Student: The target is an ADF-H domain-containing protein from Macrostomum lignano: PICLQASGVKVQQEVLDTFQEIKTNHCYRYLLFGFVNNDKEIGVLKKAPADATYNEFIEDLKDSVNRKVGCYAVYDLVFEFEESKQKRSRLVFVSWGPDGIPIRQKMLIASSKVELKNKLQGIFKELQASGIDEASEECMLELCRQGDRGAN

The starting design is a 75-residue minibinder: DIIRELIEEIEDLLEYYDWDEGWREFFKELIEILKKALKKGGSKKDLKRKLREFSEKQQEFFREFIRAIVIRAIR

Predicted structure:
Amino acid sequence: PICLQASGVKVQQEVLDTFQEIKTNHCYRYLLFGFVNNDKEIGVLKKAPADATYNEFIEDLKDSVNRKVGCYAVYDLVFEFEESKQKRSRLVFVSWGPDGIPIRQKMLIASSKVELKNKLQGIFKELQASGIDEASEECMLELCRQGDRGAN
Amino acid sequence: DIIRELIEEIEDLLEYYDWDEGWREFFKELIEILKKALKKGGSKKDLKRKLREFSEKQQEFFREFIRAIVIRAIR
């Protein structure tokens, strides 16, 4: 683990348990994590079912803007490589600190990111976004393709 | 004034959480840069330069904070 100390925000056990579920069983399309208990803890905000769409994820990110908070997500990206019937599944960690939210929220997202990521083993790539444009499905797919060449 | 608002937000963060020494030192230095910019009447070019110089001295996680500050303060 990285030896970077931060604010002492705690990651709730449910975050770790639910991450293990999506990692092992692929039972959710995405998870949302965020600050709870007066911003002293990170907890599970949503467990999106496996049939959820990317548009639903985008709407959740927009809702976060309206509520003036940031969040994190783990997205189980399922895609077919080229013209294959074989599907790939990659867990992408999303750090969502949208422009226009209070600096407190941006700082909480940034300062807690490393400790949270260190607890979520098996993340393929990280997508850091501050605007909807940066969190598009196209951006997510492009990110994952970068990692799949020669590295498997 | 956006710079004054940023200073207040960072100071509130320092008070609310029990940050370790490295983060406290980072916030205090960032606050000092912002206070000097406020005193000078808000030259955005000078502030951006000082924030970039500060960022070059920092670990990657601190750089993300500085980028957020630049976006908000320089707009």
């Amino acid at each position: 683990p990285i030896c970077l100390q931060a604010s002492g925000v705690k990651v709730q056990q449910e975050v770790l348990d639910t991450f293990q579920e999506i990692k092992t069983n692929h039972c959710y399309r995405y998870l949302l994590f965020g600050f709870v208990n007066n911003d002293k803890e990170i907890g599970v905000l949503k467990k999106a079912p496996a049939d959820a769409t990317y548009n639903e994820f985008i709407e959740d990110l927009k809702d976060s803007v309206n509520r003036k908070v940031g969040c994190y997500a783990v997205y189980d990206l399922v895609f077919e490589f080229e013209e294959s019937k074989q599907k790939r599944s990659r867990l992408v960690f999303v750090s969502w600190g949208p422009d226009g939210i209070p600096i407190r929220q941006k700082m909480l997202i940034a300062s807690s990111k490393v400790e949270l990521k260190n607890k979520l083993q098996g993340i393929f790539k990280e997508l850091q976004a501050s605007g909807i444009d940066e969190a598009s499905e196209e951006c997510m797919l492009e990110l994952c393709r970068q990692g799949d060449r020669g590295a498997n | 004034d956006i710079i004054r608002e940023l200073i207040e937000e960072i100071e509130d963060l320092l008070e609310y959480y029990d940050w370790d020494e490295g983060w406290r030192e980072f916030f205090k230095e960032l606050i000092e840069i912002l206070k000097k910019a406020l005193k000078k009447g808000g030259s955005k070019k000078d502030l951006k330069r000082k924030l970039r110089e500060f960022s070059e001295k920092q670990q990657e996680f601190f750089r993300e904070f500085i980028r957020a500050i630049v976006i908000r303060a320089i707009r």

Where do they meet?

Tutor: The site centres on a target helix carrying I103, R104, M107, L108, S111 and V114, bordered by target residues A6 to V9, N38 to K40, D99 and Q128. All structures and binding outcomes here come from computation, not measurement. Each step mutates the reference, meaning the best design so far.

Student: Does R75K loosen the binder's hold on the target?

Tutor: No, the predicted hold is about the same, so the reference stays. The binder's terminal R75 forms a salt bridge with target D99, while lysine finds no steady partner. That bridge seems dispensable.

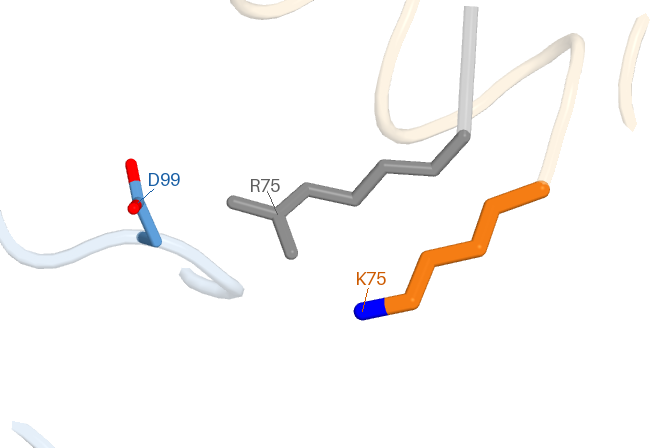
R75K beside target D99, with the old side chain gray, the new one orange and target residues blue. Dashes in these pictures mark polar contacts in a single prediction; the text goes by what most predictions agree on, which may be fewer bonds.

Student: Is the E9D variant a stronger binder than the reference, or a weaker one?

Tutor: Much stronger, by prediction, and it becomes the reference. In binder helix 1, E9 touches target I103 and hydrogen-bonds to its backbone. The shorter aspartate lies against target R104 and M107 instead. The pose shifts: binder I69 reaches target K106 and A110, and binder R72 pairs with target D99, although binder Y16 and Y17 lose some contacts. Keeping the charge on a shorter side chain may let the binder settle better.

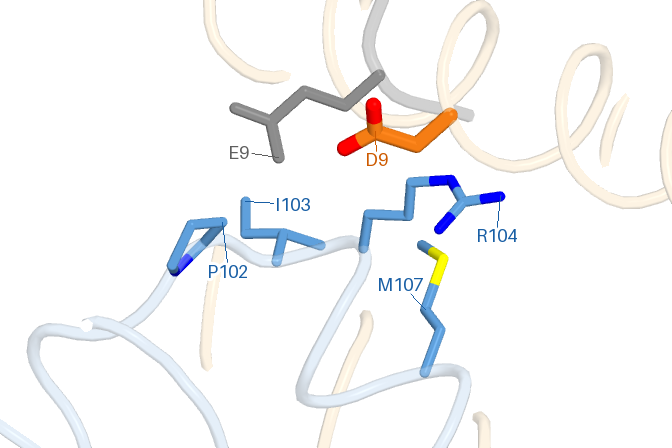
E9D with target I103, R104 and M107.

Student: What does F65V do to affinity?

Tutor: It sharply reduces predicted affinity and is dropped. F65, in binder helix 4, rests on target M107, whereas valine touches target A110 and S111. A small branched side chain probably cannot cover the methionine as an aromatic ring does.

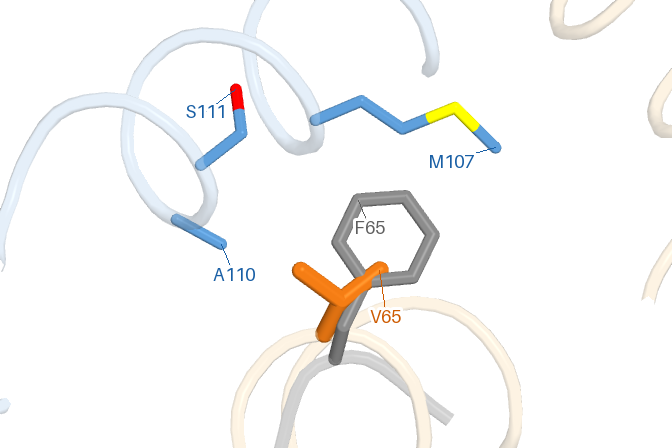
F65V with target M107, A110 and S111.

Student: I need a binder at least as good as the reference. Does D9Y with L13P clear that bar?

Tutor: No, it is predicted to fall far short. Both original helix 1 residues contact target R104 and M107, and the variant cannot be placed reliably. Proline may disrupt the helix and tyrosine may crowd the interface, but their effects cannot be separated.

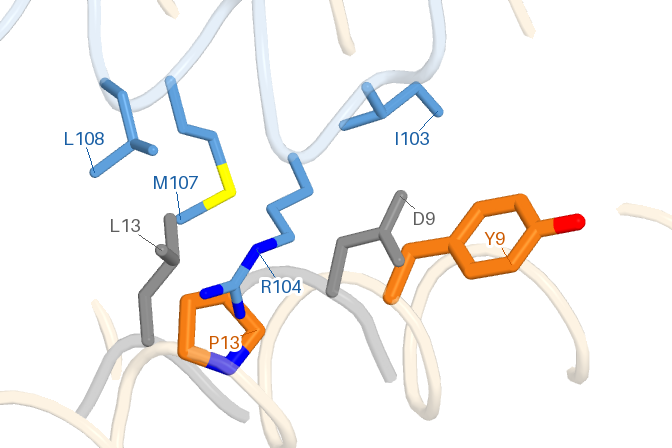
D9Y and L13P with target I103, R104, M107 and L108.

Student: Quick check on W19L: gain, loss, or wash?

Tutor: A large predicted loss. From a binder loop, W19 lies against target S7 and S111. With leucine, no convincing binding arrangement emerges, suggesting that hydrophobicity alone cannot replace the broad indole ring.

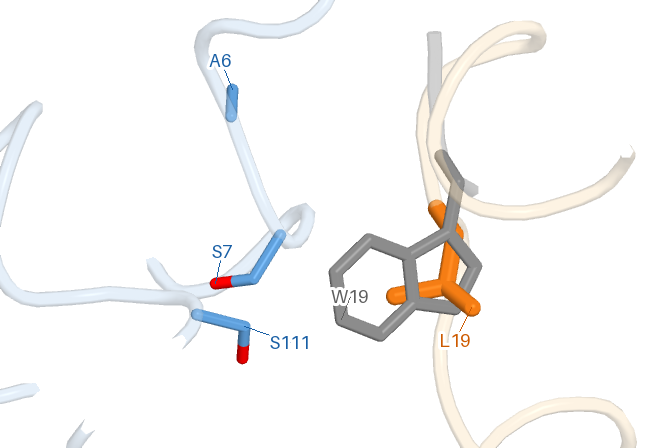
W19L with target A6, S7 and S111.

Student: True or false: Y17K would outperform the reference.

Tutor: False, it is expected to bind far worse. Binder loop residue Y17 nestles against target V9, D39 and L108 and hydrogen-bonds to the D39 backbone. Lysine offers only a hydrogen bond to the backbone of target S7, probably leaving that partly hydrophobic patch poorly filled.

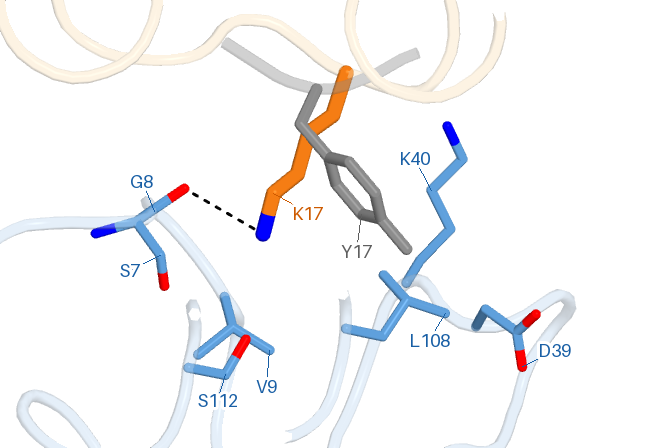
Y17K with target S7, V9, D39 and L108.

Student: Does E5I weaken the hold?

Tutor: No, the modelled hold hardly changes, and the mutation is not kept. Either residue at this helix 1 position only grazes target I103, so the added hydrophobicity probably has little to work with.

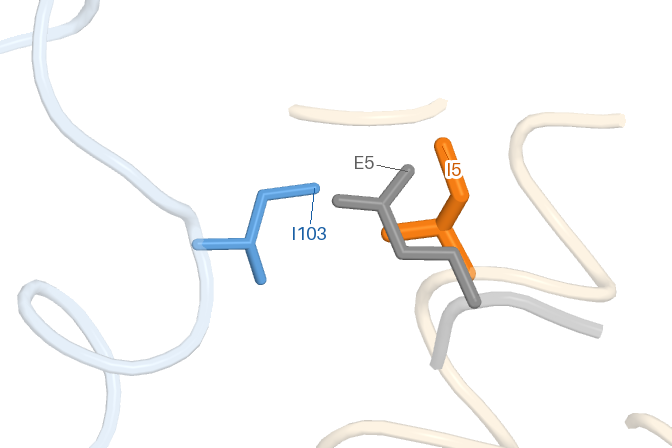
E5I with target I103.

Student: Which describes W19V, stronger or weaker?

Tutor: Far weaker, in the prediction. Binder W19's contacts with target S7 and S111 give way to an uncertain placement. Like leucine, valine presumably lacks the surface to span them.

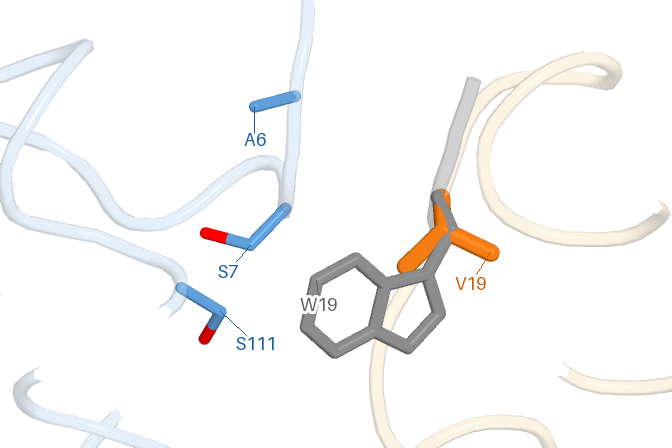
W19V laid onto the reference's pose, with target A6, S7 and S111.

Student: What do E64Q and R72H together do to affinity?

Tutor: They leave computed affinity about level, so neither is kept. In binder helix 4, position 64 trades a hydrogen bond to target Q128 for one to target K113. Position 72 trades its salt bridge with target D99 for a hydrogen bond. Polar contacts may suffice here without full charges.

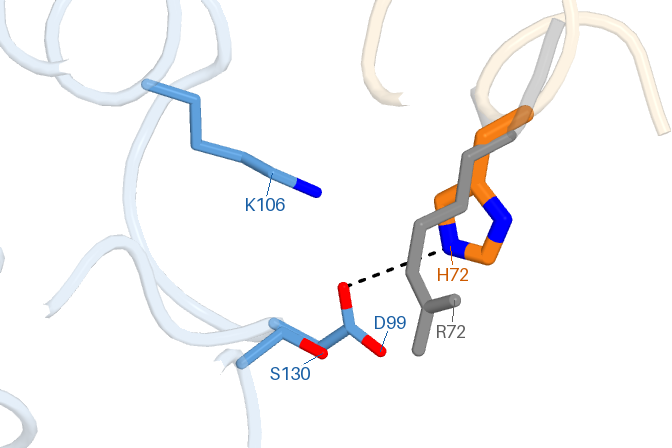
R72H with target D99, K106 and S130.

Student: Does W23F with E64Q at least match the reference?

Tutor: No, its predicted binding is far poorer. In binder helix 2, phenylalanine retains W23's contacts with target A6 and S111 and adds M107, while binder Q64 still hydrogen-bonds to target Q128. But the pose shifts, and binder D9 and I10 lose target M107. The previous step tolerates E64Q, which casts suspicion on W23F without isolating it.

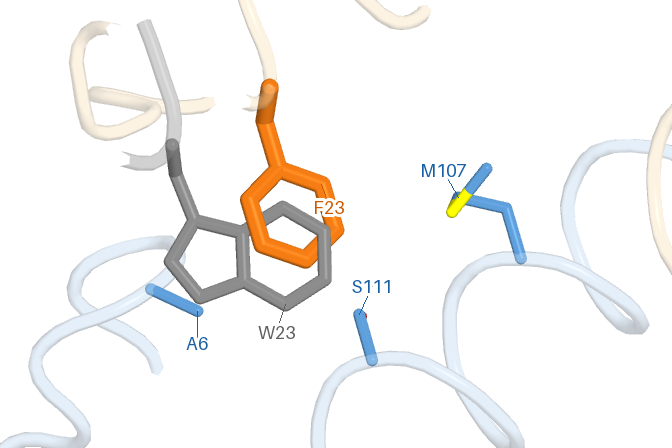
W23F with target A6, M107 and S111.

Student: And W23T: gain, loss, or wash?

Tutor: A heavy computed loss. Binder W23 leans on target A6 and S111, whereas threonine merely brushes A6. Binder D9 also loses target R104 and M107, so the large ring may help seat the wider interface.

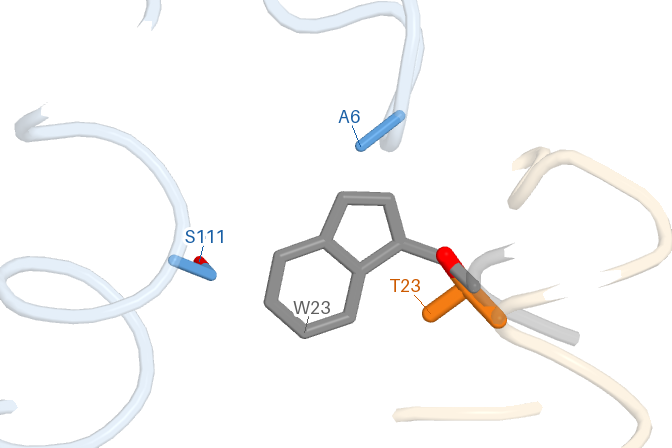
W23T with target A6 and S111.

Student: True or false: Y16H with W19G would beat the reference.

Tutor: False, it is predicted to do far worse. Y16, in binder helix 1, rests on target K40 and hydrogen-bonds to the backbone of target N38. The variant has no dependable pose. Removing binder W19's ring from target S7 and S111 could explain that alone, so the effect of Y16H remains unknown.

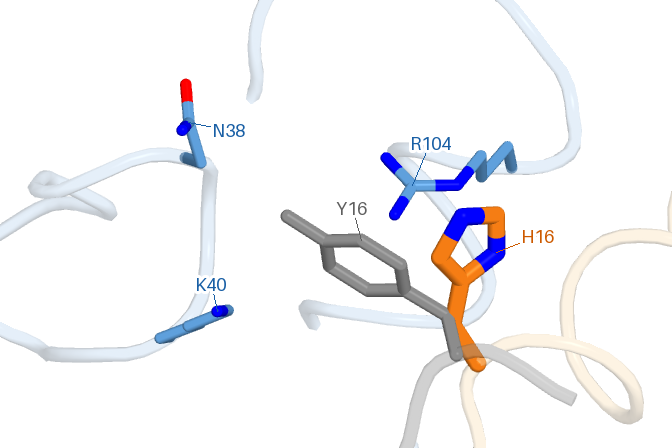
Y16H with target N38, K40 and R104.

Student: Does R72K reduce the binder's grip?

Tutor: No, the predicted grip is similar, and the reference stands. Lysine preserves the salt bridge to target D99 and adds a hydrogen bond to target S130, while binder E64 loses its bond to target Q128. Either positive side chain appears to serve.

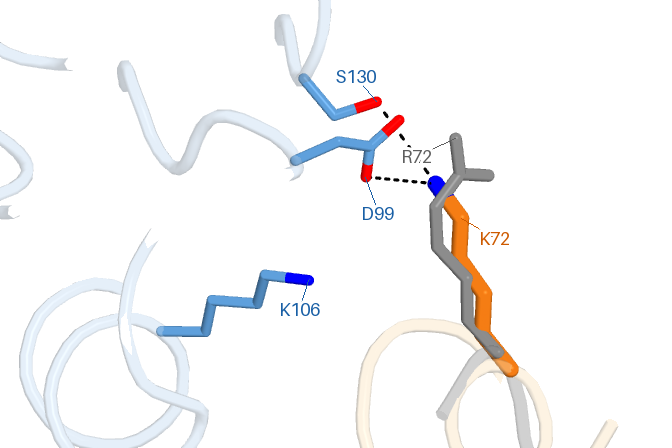
R72K with target D99, K106 and S130.

Student: Is F61K with A68V stronger or weaker?

Tutor: Stronger, as modelled, and both helix 4 mutations join E9D in the reference. Lysine touches target V114 as phenylalanine does, and position 68 still only skims target Q128, so local contacts do not explain the gain. Elsewhere, binder D18 gains a backbone hydrogen bond with target G8, and binder D20 one with target S7. These may help, but neither mutation can be credited alone.

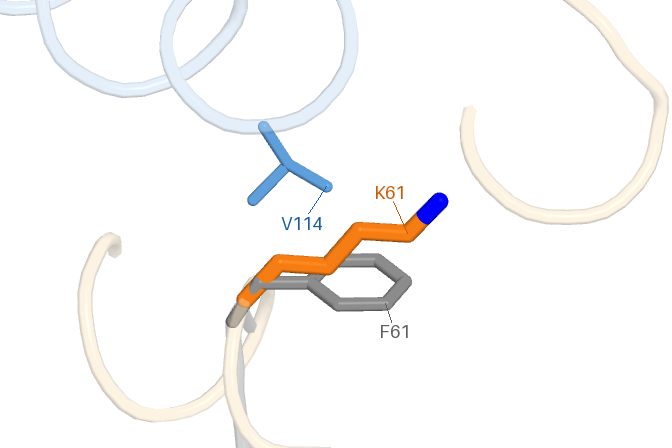
F61K with target V114.

Student: How do D18I and W19Y together affect affinity?

Tutor: Predicted affinity drops steeply. In the reference's loop, D18 bonds backbone to backbone with target G8, and W19 lies against target G8 and S111. The variant's placement is unreliable. Losing tryptophan again is a plausible cause, though isoleucine could also distort the loop.

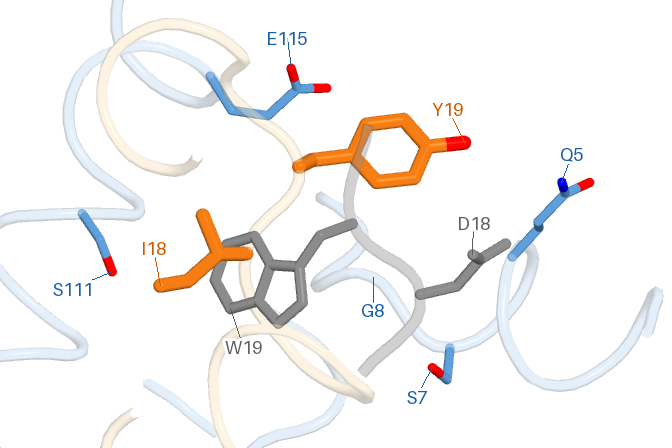
D18I and W19Y with target S7, G8 and S111.

Student: Does L6F with Y17F meet the reference's standard?

Tutor: No, it falls well below in predicted binding. Binder position 6, in helix 1, still touches target I103. Binder F17 keeps target V9 and L108 but loses the hydrogen bond to the target's D39 backbone. The pose shifts, and binder Y16 loses its bonds to target N38 and K40. Tyrosine's hydroxyl may anchor this region, although the bulkier F6 could share the blame.

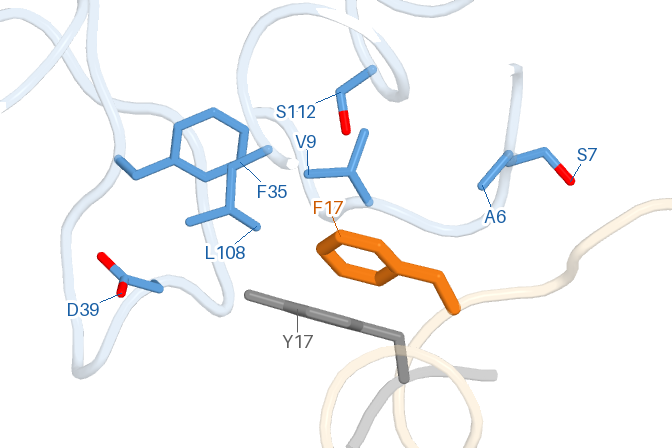
Y17F with target A6, V9, D39 and L108.

Student: W19Y with W23L: gain, loss, or wash?

Tutor: A large loss is predicted. Both binder tryptophans contact target S111, and without them no trustworthy pose appears. Smaller side chains probably cover this surface poorly, though their separate effects are unresolved.

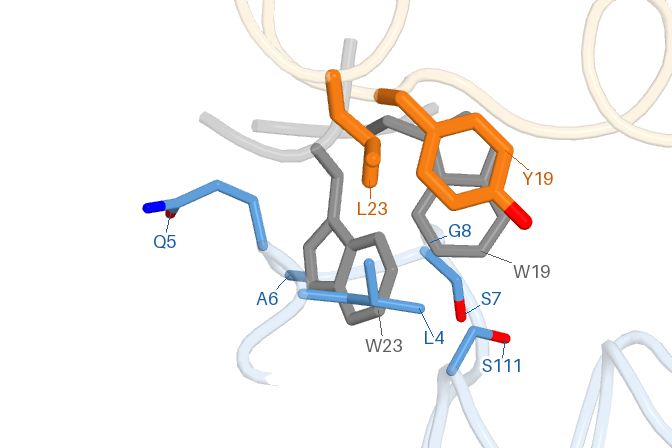
W19Y and W23L with target A6, S7, G8 and S111.

Student: True or false: D12N with D18G would outperform the reference.

Tutor: False, the prediction is roughly a tie, so neither is kept. In binder helix 1, D12 has no steady partner, while asparagine hydrogen-bonds to target R104. Binder position 18 moves its backbone bond from target G8 to S7. Such bonds need no side chain, which may explain the tolerance for glycine.

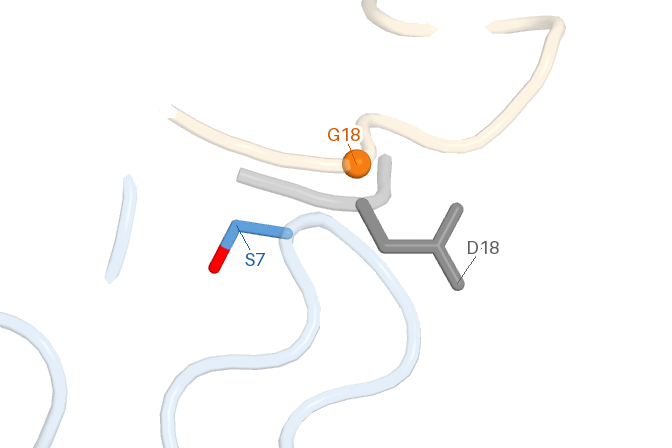
D18G with target S7.

Student: Which design is best overall?

Tutor: The one carrying E9D, F61K and A68V, predicted to bind far better than the start, with a confidently modelled interface: DIIRELIEDIEDLLEYYDWDEGWREFFKELIEILKKALKKGGSKKDLKRKLREFSEKQQEKFREFIRVIVIRAIR

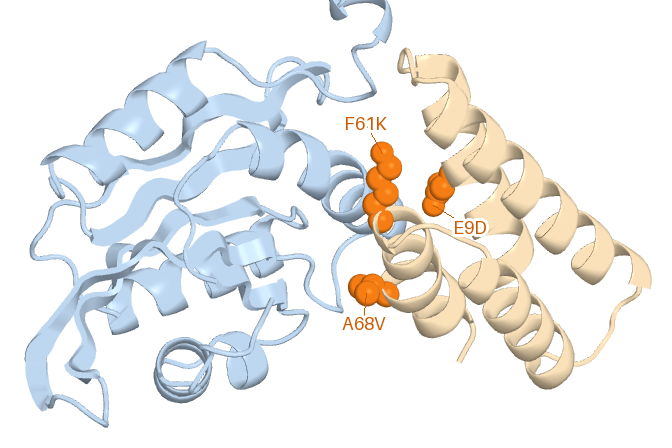
The final complex, with the target pale blue, the binder pale orange and the E9D, F61K and A68V side chains as orange spheres.

Student: What does this target want from a binder?

Tutor: The predictions favor large aromatics on the binder: tryptophans at 19 and 23 against target S111 and the nearby loop, tyrosine at 17 against target V9, D39 and L108, and phenylalanine at 65 on target M107. Binder I10, L13 and I69 add hydrophobic cover around that methionine, and a short aspartate is preferred to glutamate at binder position 9.

Binder K61 and V68 are favored as a pair. Binder positions 64 and 72 appear to accept other polar side chains, and 5 and 75 tolerate the replacements tried. The predictions argue against shrinking the aromatics at 17, 19, 23 and 65 and, less certainly, against removing the hydroxyl of Y17 or putting proline in helix 1.